# Mutating a nanobody against a gene transfer agent protein

The starting design was a nanobody of 118 residues, modelled against a gene transfer agent protein from Rhodobacterales.

Target sequence: MEDELRALLRGAPAVSALAIGGVHWGARPQGRPLPAVVLHLIGGGEGATLKGGDGLEICRVQVDAWAPEPGEAMALRRAVTGLLHGYAGGGFRGIFEDGRRMDRQGGTNEAQRPWRASVDFVTNWKG

Starting nanobody: QVQLQESGGGLVQPGGSLRLSCAASGSIRDFYAIGWYRQVPGKERELVATILDGGKSRFADSARGRFTISRGNAKNTVYLQMNNLKPEDTAVYYCWSLDLGPGLVETWGQGTQVTVSS

Predicted structure:
């Protein structure tokens, strides 16, 4: 599931054109530019699937759209959502949005404080 | 419905220059992004350059420093100036636009051939 989801986002022009820092599981690599997408597996999925032949995996994935400006973060999140919500293809039987939020990386130092626009998805995948 | 029309492709010698144009017609809109992808036969389309709402430009590494992207006075035309062209730049170049209205809408042009050969 994870490799296919990352590949789907990386291969989409709407995401690749906006996210010059790429699409990453877990964390944005040090030194990678913004905007970027970071994926987190936050629930479900383990073993939930493997019944005699259907093999359906149901997972919850948090997608973080990081950007230097809040409008850019929201635009990248909108592009990800437009691609993923209602998507069925490859191993995915369906992907559906299940919540969103917005915040800013904390701290008061002179370092850049990027914006994060987050959206959660439920993924239904059969390998 | 928006339509994109490319022009300006052709044959050029290595080290030469070309300017591609992309004109949007139909329902004229403010695009969130408009730009250029290219495709070599047997490979996937790859980003070349985009210009975002607000005027920021973004470039693939292969294009940075050699290509520039700009919008025309009417804001419905986008130009790709390609300098110091190399044989590796030979591809079909597609205009592409992204509208982030109520839904995600992408539009592609028909493509224009660029050939860099001695």
């Amino acid at each position: 599931m994870e490799d296919e989801l990352r590949a789907l986002l990386r291969g989409a022009p709407a995401v690749s054109a906006l996210a010059i820092g790429g699409v990453h599981w877990g964390a944005r690599p040090q030194g990678r530019p913004l905007p970027a997408v970071v994926l987190h597996l936050i629930g479900g999925g383990e073993g939930a699937t493997l019944k005699g032949g259907d093999g359906l995996e149901i997972c919850r994935v948090q997608v973080d759209a990081w950007a230097p400006e809040p409008g850019e973060a929201m635009a990248l999140r909108r592009a990800v959502t437009g691609l993923l919500h209602g998507y069925a293809g490859g191993g995915f039987r369906g992907i559906f949005e299940d919540g969103r939020r917005m915040d800013r990386q904390g701290g008061t130092n002179e370092a850049q404080r990027p914006w994060r626009a987050s959206v959660d998805f439920v993924t239904n995948w059969k390998g | 419905q928006v339509q994109l029309q490319e022009s300006g492709g052709g044959l050029v010698q290595p080290g030469g220059s070309l300017r591609l144009s992309c004109a949007a017609s139909g329902s004229i809109r403010d695009f969130y992004a408009i730009g250029w992808y290219r495709q070599v036969p047997g490979k996937e389309r790859e980003l070349v350059a985009t210009i975002l709402d607000g005027g920021k430009s973004r470039f693939a590494d292969s294009a940075r420093g050699r290509f520039t992207i700009s919008r025309g006075n009417a804001k419905n035309t986008v130009y790709l100036q390609m300098n110091n062209l190399k044989p590796e730049d030979t591809a079909v170049y597609y205009c592409w636009s992204l509208d982030l209205g109520p839904g995600l809408v992408e539009t592609w042009g028909q493509g224009t051939q660029v050939t860099v050969s001695s």

Numbering runs sequentially along each chain, not by an antibody scheme. All structures and binding changes here were computed, and none was confirmed by measurement.

The nanobody sat on a largely helical surface. Its framework residues Y37 and W108, with W96 and L98 of CDR3, covered the target's P13 to L18 stretch. Its Y32, L100 and L104 reached target residues from A75 to G82, while K56 and R58 of CDR2 formed salt bridges with target E72. Each step mutated the running best, initially this design.

## Step 1: E to L at position 106

The predicted outcome for E to L at position 106 was a large loss. This CDR3 glutamate had only grazed target P13 and A14, and the mutant could not be placed reliably. Such light contact did not explain the drop.

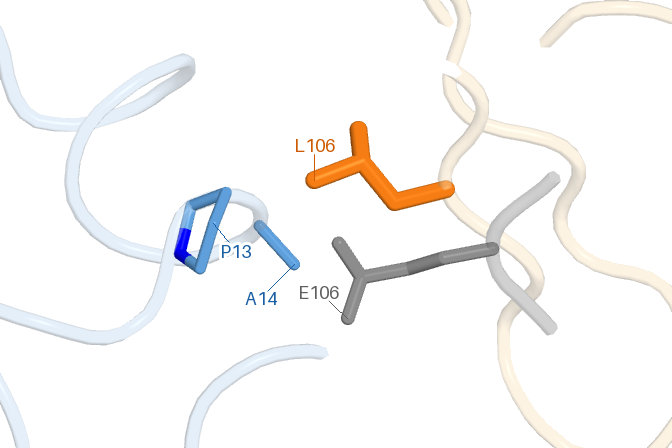
E to L at position 106 near target P13 and A14, with the old side chain gray, the new one orange and target residues blue. Throughout, dashed lines are the polar contacts of just the one model drawn; the text counts only contacts that most of the models share.

## Step 2: L to I at position 100

Introducing L to I at position 100 gave looser predicted binding. In CDR3, leucine had rested on target A75, R78 and A79; isoleucine missed A79. The two are isomers, but isoleucine branches nearer the backbone, so shape probably mattered.

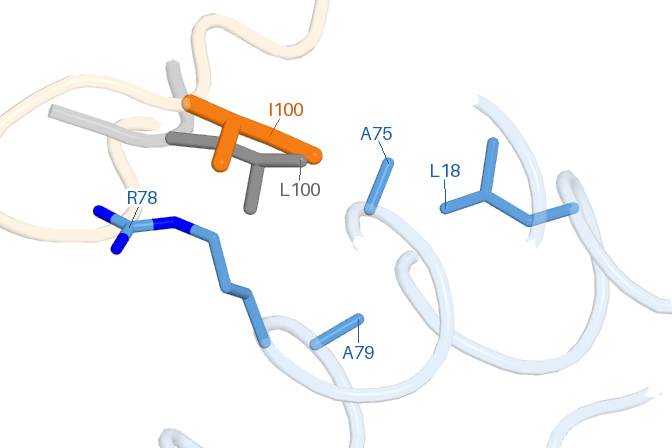
L to I at position 100, with target A75, R78 and A79.

## Step 3: L to W at position 100, E to Y at position 106

With L to W at position 100 and E to Y at position 106, predicted recognition deteriorated sharply. No dependable pose emerged. Both mutations put bulky rings into CDR3, but their effects could not be separated.

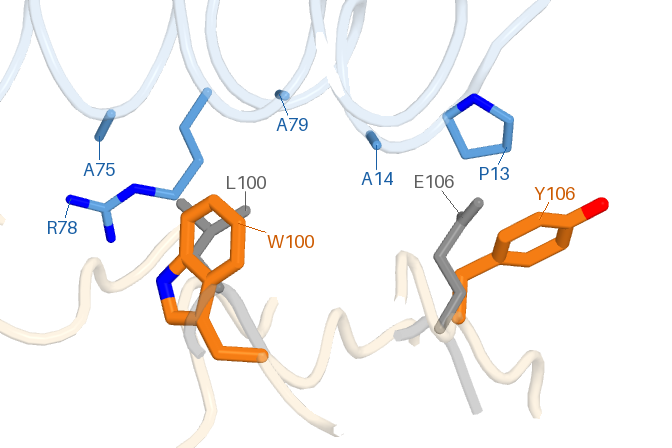
L to W at position 100 and E to Y at position 106, with target P13, A14, A75, R78 and A79.

## Step 4: R to L at position 58, P to G at position 102

Following R to L at position 58 and P to G at position 102, the nanobody was predicted to bind more tightly. Leucine gave up arginine's salt bridge to target E72 and hydrogen bond to the L18 backbone, lying instead against L18 and I20. Position 102, in CDR3, had no lasting contact either way.

The nanobody's Y37 and T50 gained hydrogen bonds to the target's A17 backbone, while its K56 lost a salt bridge to target E69 and its L98 left target L18. Leucine plausibly suited the nonpolar patch, though glycine's flexibility may also have helped. Both mutations were carried forward.

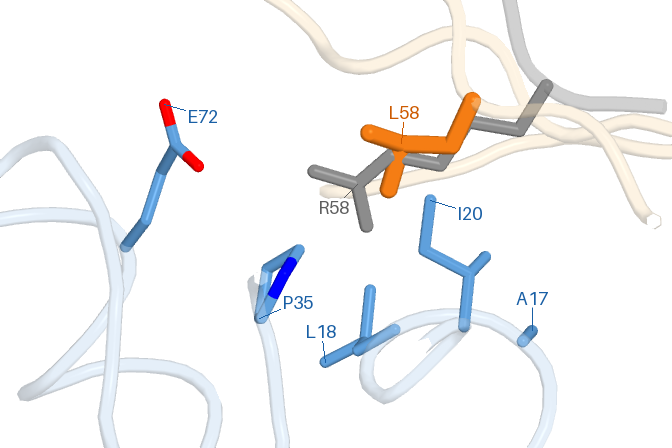
R to L at position 58, with target L18, I20, P35 and E72.

## Step 5: L to V at position 104

Against the running best, the computed outcome for L to V at position 104 was a gain. This CDR3 leucine had touched target A14, A79 and G82; valine met only R78, and the nanobody's L98 lost target A14. Thinner contact did not explain the gain, although a shorter side chain may have fitted more easily. Valine was kept.

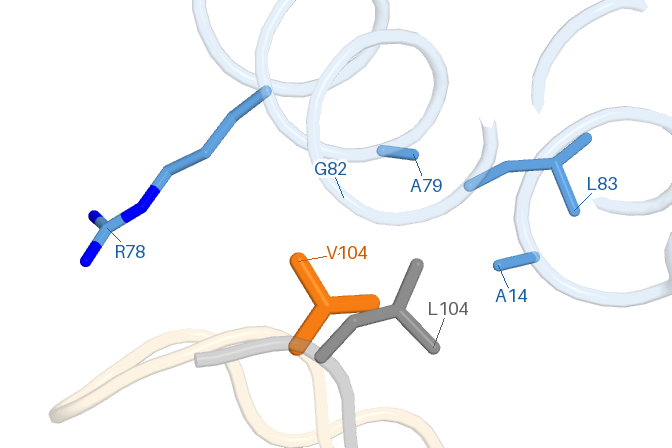
L to V at position 104, with target A14, R78, A79 and G82.

## Step 6: W to M at position 96

Introducing W to M at position 96 tightened predicted binding. Tryptophan had spanned target P13, A14 and A17, whereas methionine touched just P13. However, the nanobody's T50 now pressed on target A17, its L98 on A14 and its E106 on P13. Replacing a rigid ring with a flexible chain perhaps let these neighbors settle closer. Methionine joined the running best.

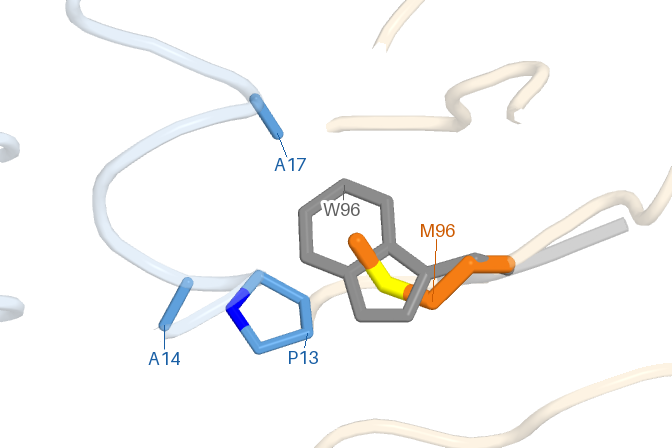
W to M at position 96, with target P13, A14 and A17.

## Step 7: L to Y at position 58

With L to Y at position 58, predicted recognition continued essentially unaltered. Tyrosine kept target I20 and P35, lost L18, and reached E72 with a hydrogen bond; the nanobody's L47 also met target I20. These exchanges apparently balanced, and leucine stayed.

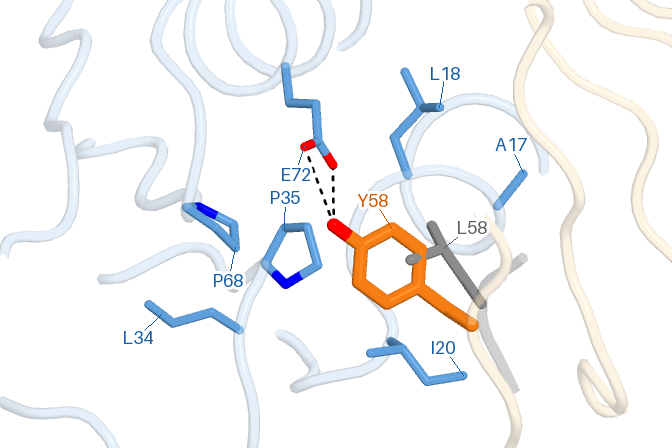
L to Y at position 58, with target L18, I20, P35 and E72.

## Step 8: L to F at position 98

Following L to F at position 98, the nanobody was expected to bind less tightly. The ring added target A17 to leucine's A14 and L18, and the nanobody's L100 and V104 gained contacts around target A79. The extra contact did not account for the loss; the ring may have been an awkward fit.

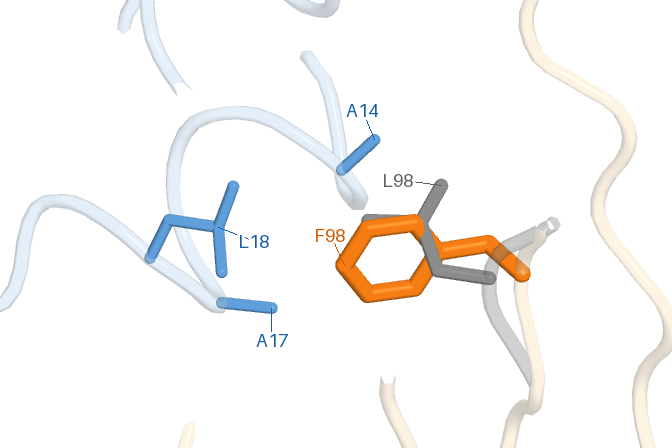
L to F at position 98, with target A14, A17 and L18.

## Step 9: L to K at position 52, V to Y at position 104

The predicted outcome for L to K at position 52 with V to Y at position 104 was a heavy loss. The nanobody's L52, in CDR2, had leaned on target E72, and its V104 on target R78. The mutant's placement was uncertain, so neither the new charge nor the added bulk could be singled out.

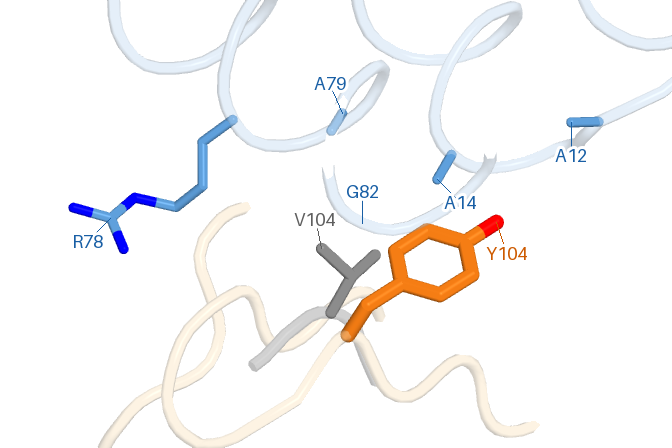
V to Y at position 104, with target A14, R78, A79 and G82.

## Step 10: I to V at position 34, E to L at position 106

Introducing I to V at position 34 and E to L at position 106 left predicted binding about steady. Neither residue at position 34, in CDR1, engaged the target consistently. Leucine at 106 retained contact with target P13 and A14 but lacked glutamate's hydrogen bond to the A14 backbone. Neither mutation was kept.

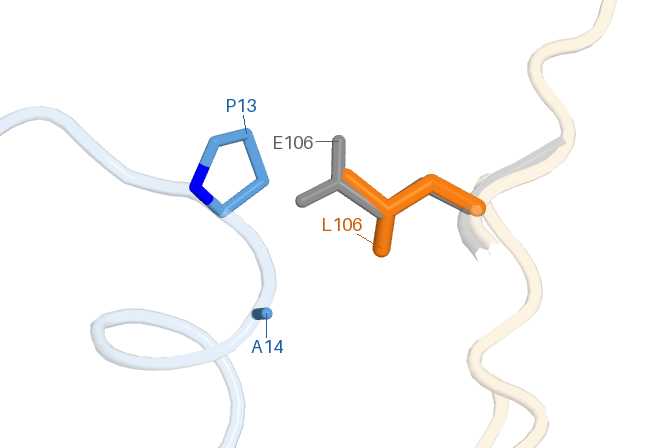
E to L at position 106, with target P13 and A14.

## Step 11: E to L at position 106

With E to L at position 106 alone, computed recognition was about unchanged. Leucine again lay against target P13 and A14 without the hydrogen bond, which therefore seemed dispensable. The same mutation had fared very poorly in step 1, suggesting that its effect depended on the surrounding design. Glutamate stayed.

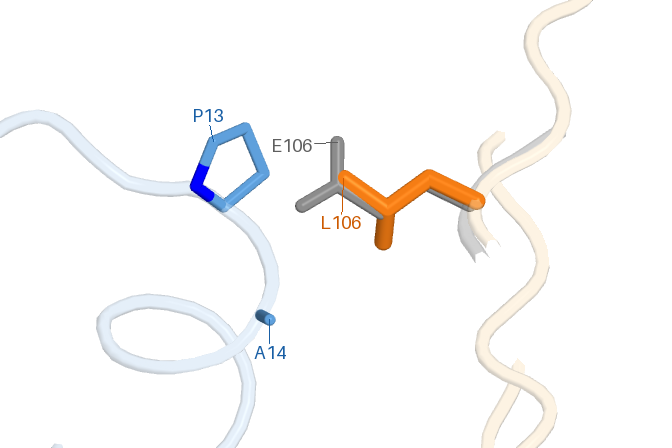
E to L at position 106, beside target P13 and A14.

## Step 12: A to S at position 33

Following A to S at position 33, the nanobody was predicted to bind far less tightly. Both residues at this CDR1 position merely brushed target L18, though the nanobody's T50 lost its packing against target A17. A hydroxyl may have been unwelcome in nonpolar surroundings, but the contacts hardly explained so large a drop.

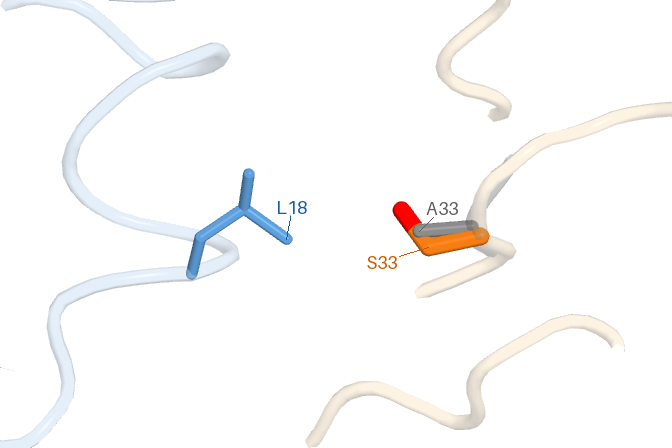
A to S at position 33, with target L18.

## Step 13: L to A at position 52

The computed outcome for L to A at position 52 was a large loss. Alanine no longer reached target E72, and the nanobody's L58 came away from target L18. Leucine therefore seemed both to cover the glutamate and to support nearby CDR2 packing.

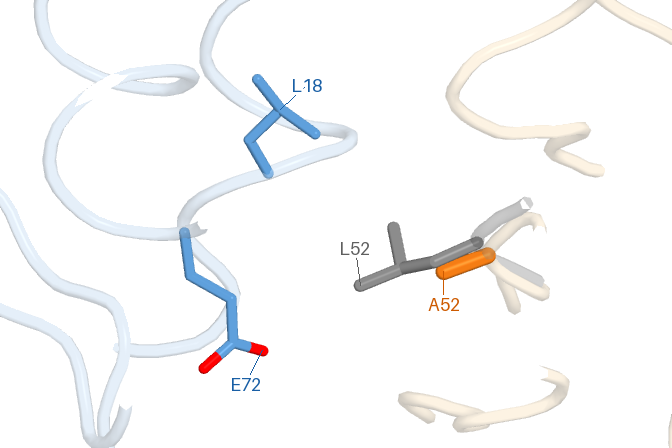
L to A at position 52, with target L18 and E72.

## Step 14: L to N at position 52, E to K at position 106

Introducing L to N at position 52 and E to K at position 106 gave much looser predicted binding. One mutation made the residue facing target E72 polar; the other reversed a charge beside target P13 and A14. No trustworthy pose resulted, and either could have been responsible.

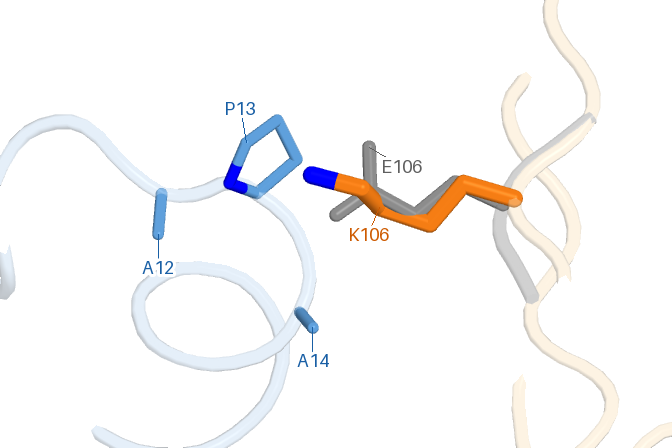
E to K at position 106, laid onto the earlier design's pose, with target A12, P13 and A14.

## Step 15: A to K at position 33

With A to K at position 33, predicted recognition deteriorated severely. A long, charged side chain replaced the methyl near target L18, and the model found no convincing arrangement. Together with the serine result, this suggested that the position needed something small and nonpolar.

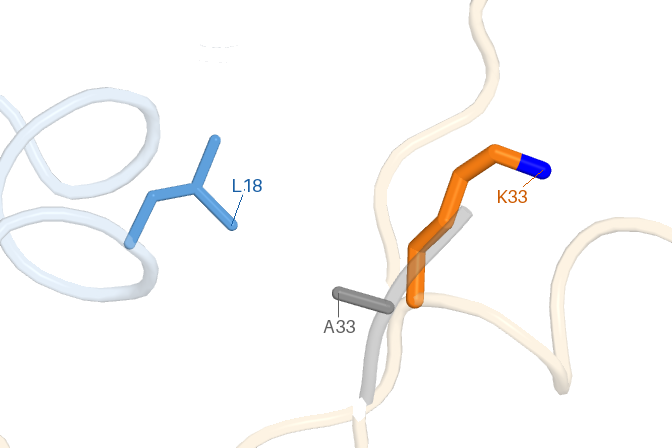
A to K at position 33, laid onto the earlier design's pose, with target L18.

## Step 16: F to Y at position 59, L to E at position 100

Following F to Y at position 59 and L to E at position 100, the nanobody was expected to bind much less tightly. Its F59, in CDR2, had skimmed target I20. Its L100 had rested on target A75, with a backbone hydrogen bond to R78. The mutant had no reliable pose; a charge against A75 was a plausible cause, but was not tested alone.

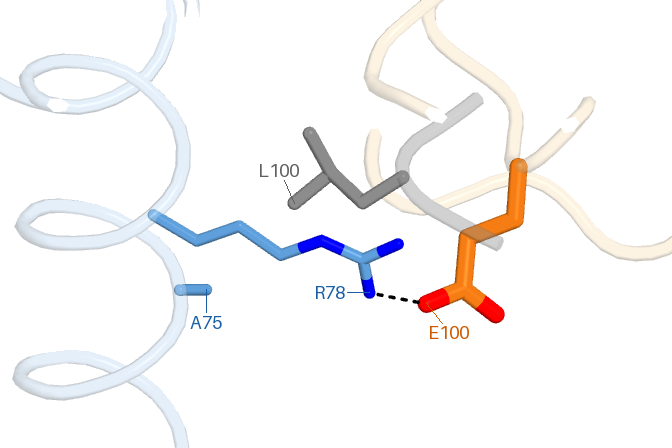
L to E at position 100, with target A75 and R78.

## Step 17: Y to W at position 32

The predicted outcome for Y to W at position 32 was a loss. Tryptophan preserved this CDR1 residue's contacts with target L18 and A75 and added G71. The contacts offered no clear reason, though the larger ring may have crowded the helix.

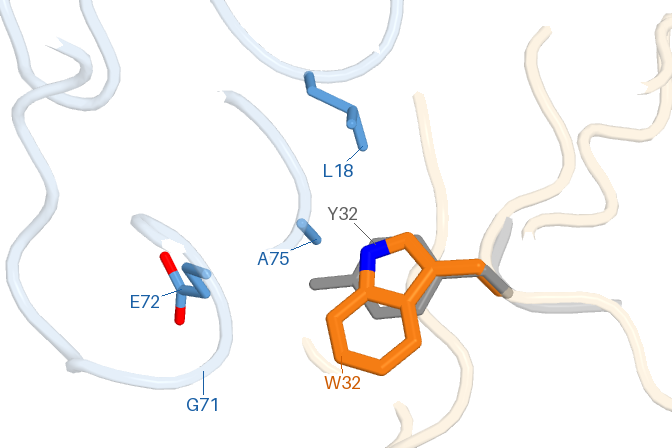
Y to W at position 32, with target L18, G71 and A75.

## Step 18: L to W at position 100, V to M at position 104

Introducing L to W at position 100 and V to M at position 104 loosened predicted binding. Tryptophan lay against target A75 and R78 but lost the backbone hydrogen bond to R78. Methionine traded target R78 for A75 and A79. Both added bulk against one helix, so the cost could not be assigned to either.

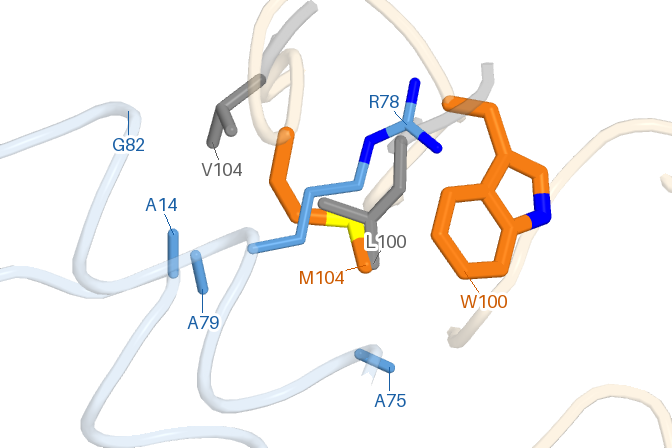
L to W at position 100 and V to M at position 104, with target A75, R78 and A79.

## The final design

The overall best came from step 6 and carried R to L at position 58, W to M at position 96, P to G at position 102 and L to V at position 104. Its predicted binding was far better than the starting design's, and its interface was modelled with confidence.

Final nanobody: QVQLQESGGGLVQPGGSLRLSCAASGSIRDFYAIGWYRQVPGKERELVATILDGGKSLFADSARGRFTISRGNAKNTVYLQMNNLKPEDTAVYYCMSLDLGGGVVETWGQGTQVTVSS

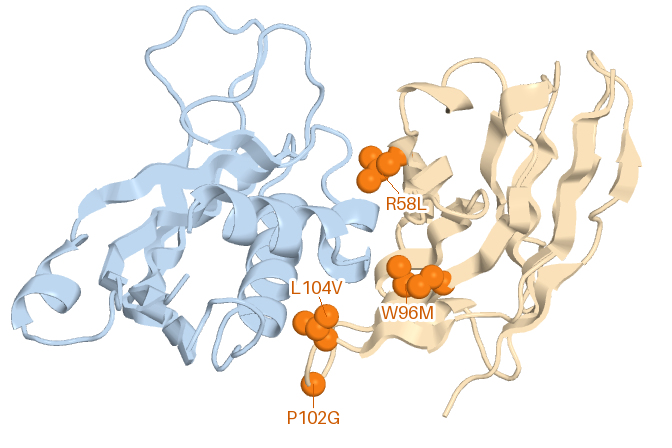
The final complex, with the target pale blue, the nanobody pale orange and side chains that differ from the start as orange spheres.

## What this target wants from a binder

The predictions favored moderately sized nonpolar side chains against a surface rich in alanine. On the binder, that meant M96 and L98 over the target's P13 to L18 stretch, and L100 and V104 against target A75 and R78. Binder L52 against target E72 and a small, nonpolar A33 also appeared important. Position 58 accepted leucine or tyrosine beside target I20 and P35, and position 32 preferred tyrosine to tryptophan.

Polar contacts completed the modelled interface, although their individual value went untested: binder Y37 and T50 hydrogen-bonded to the target backbone, K56 paired with target E72, and D61 with target R32.

The predictions argued against larger rings at binder positions 32, 96 and 98, polar residues at 33, alanine at 52 and isoleucine at 100. Touching more target residues was no dependable guide to a better design.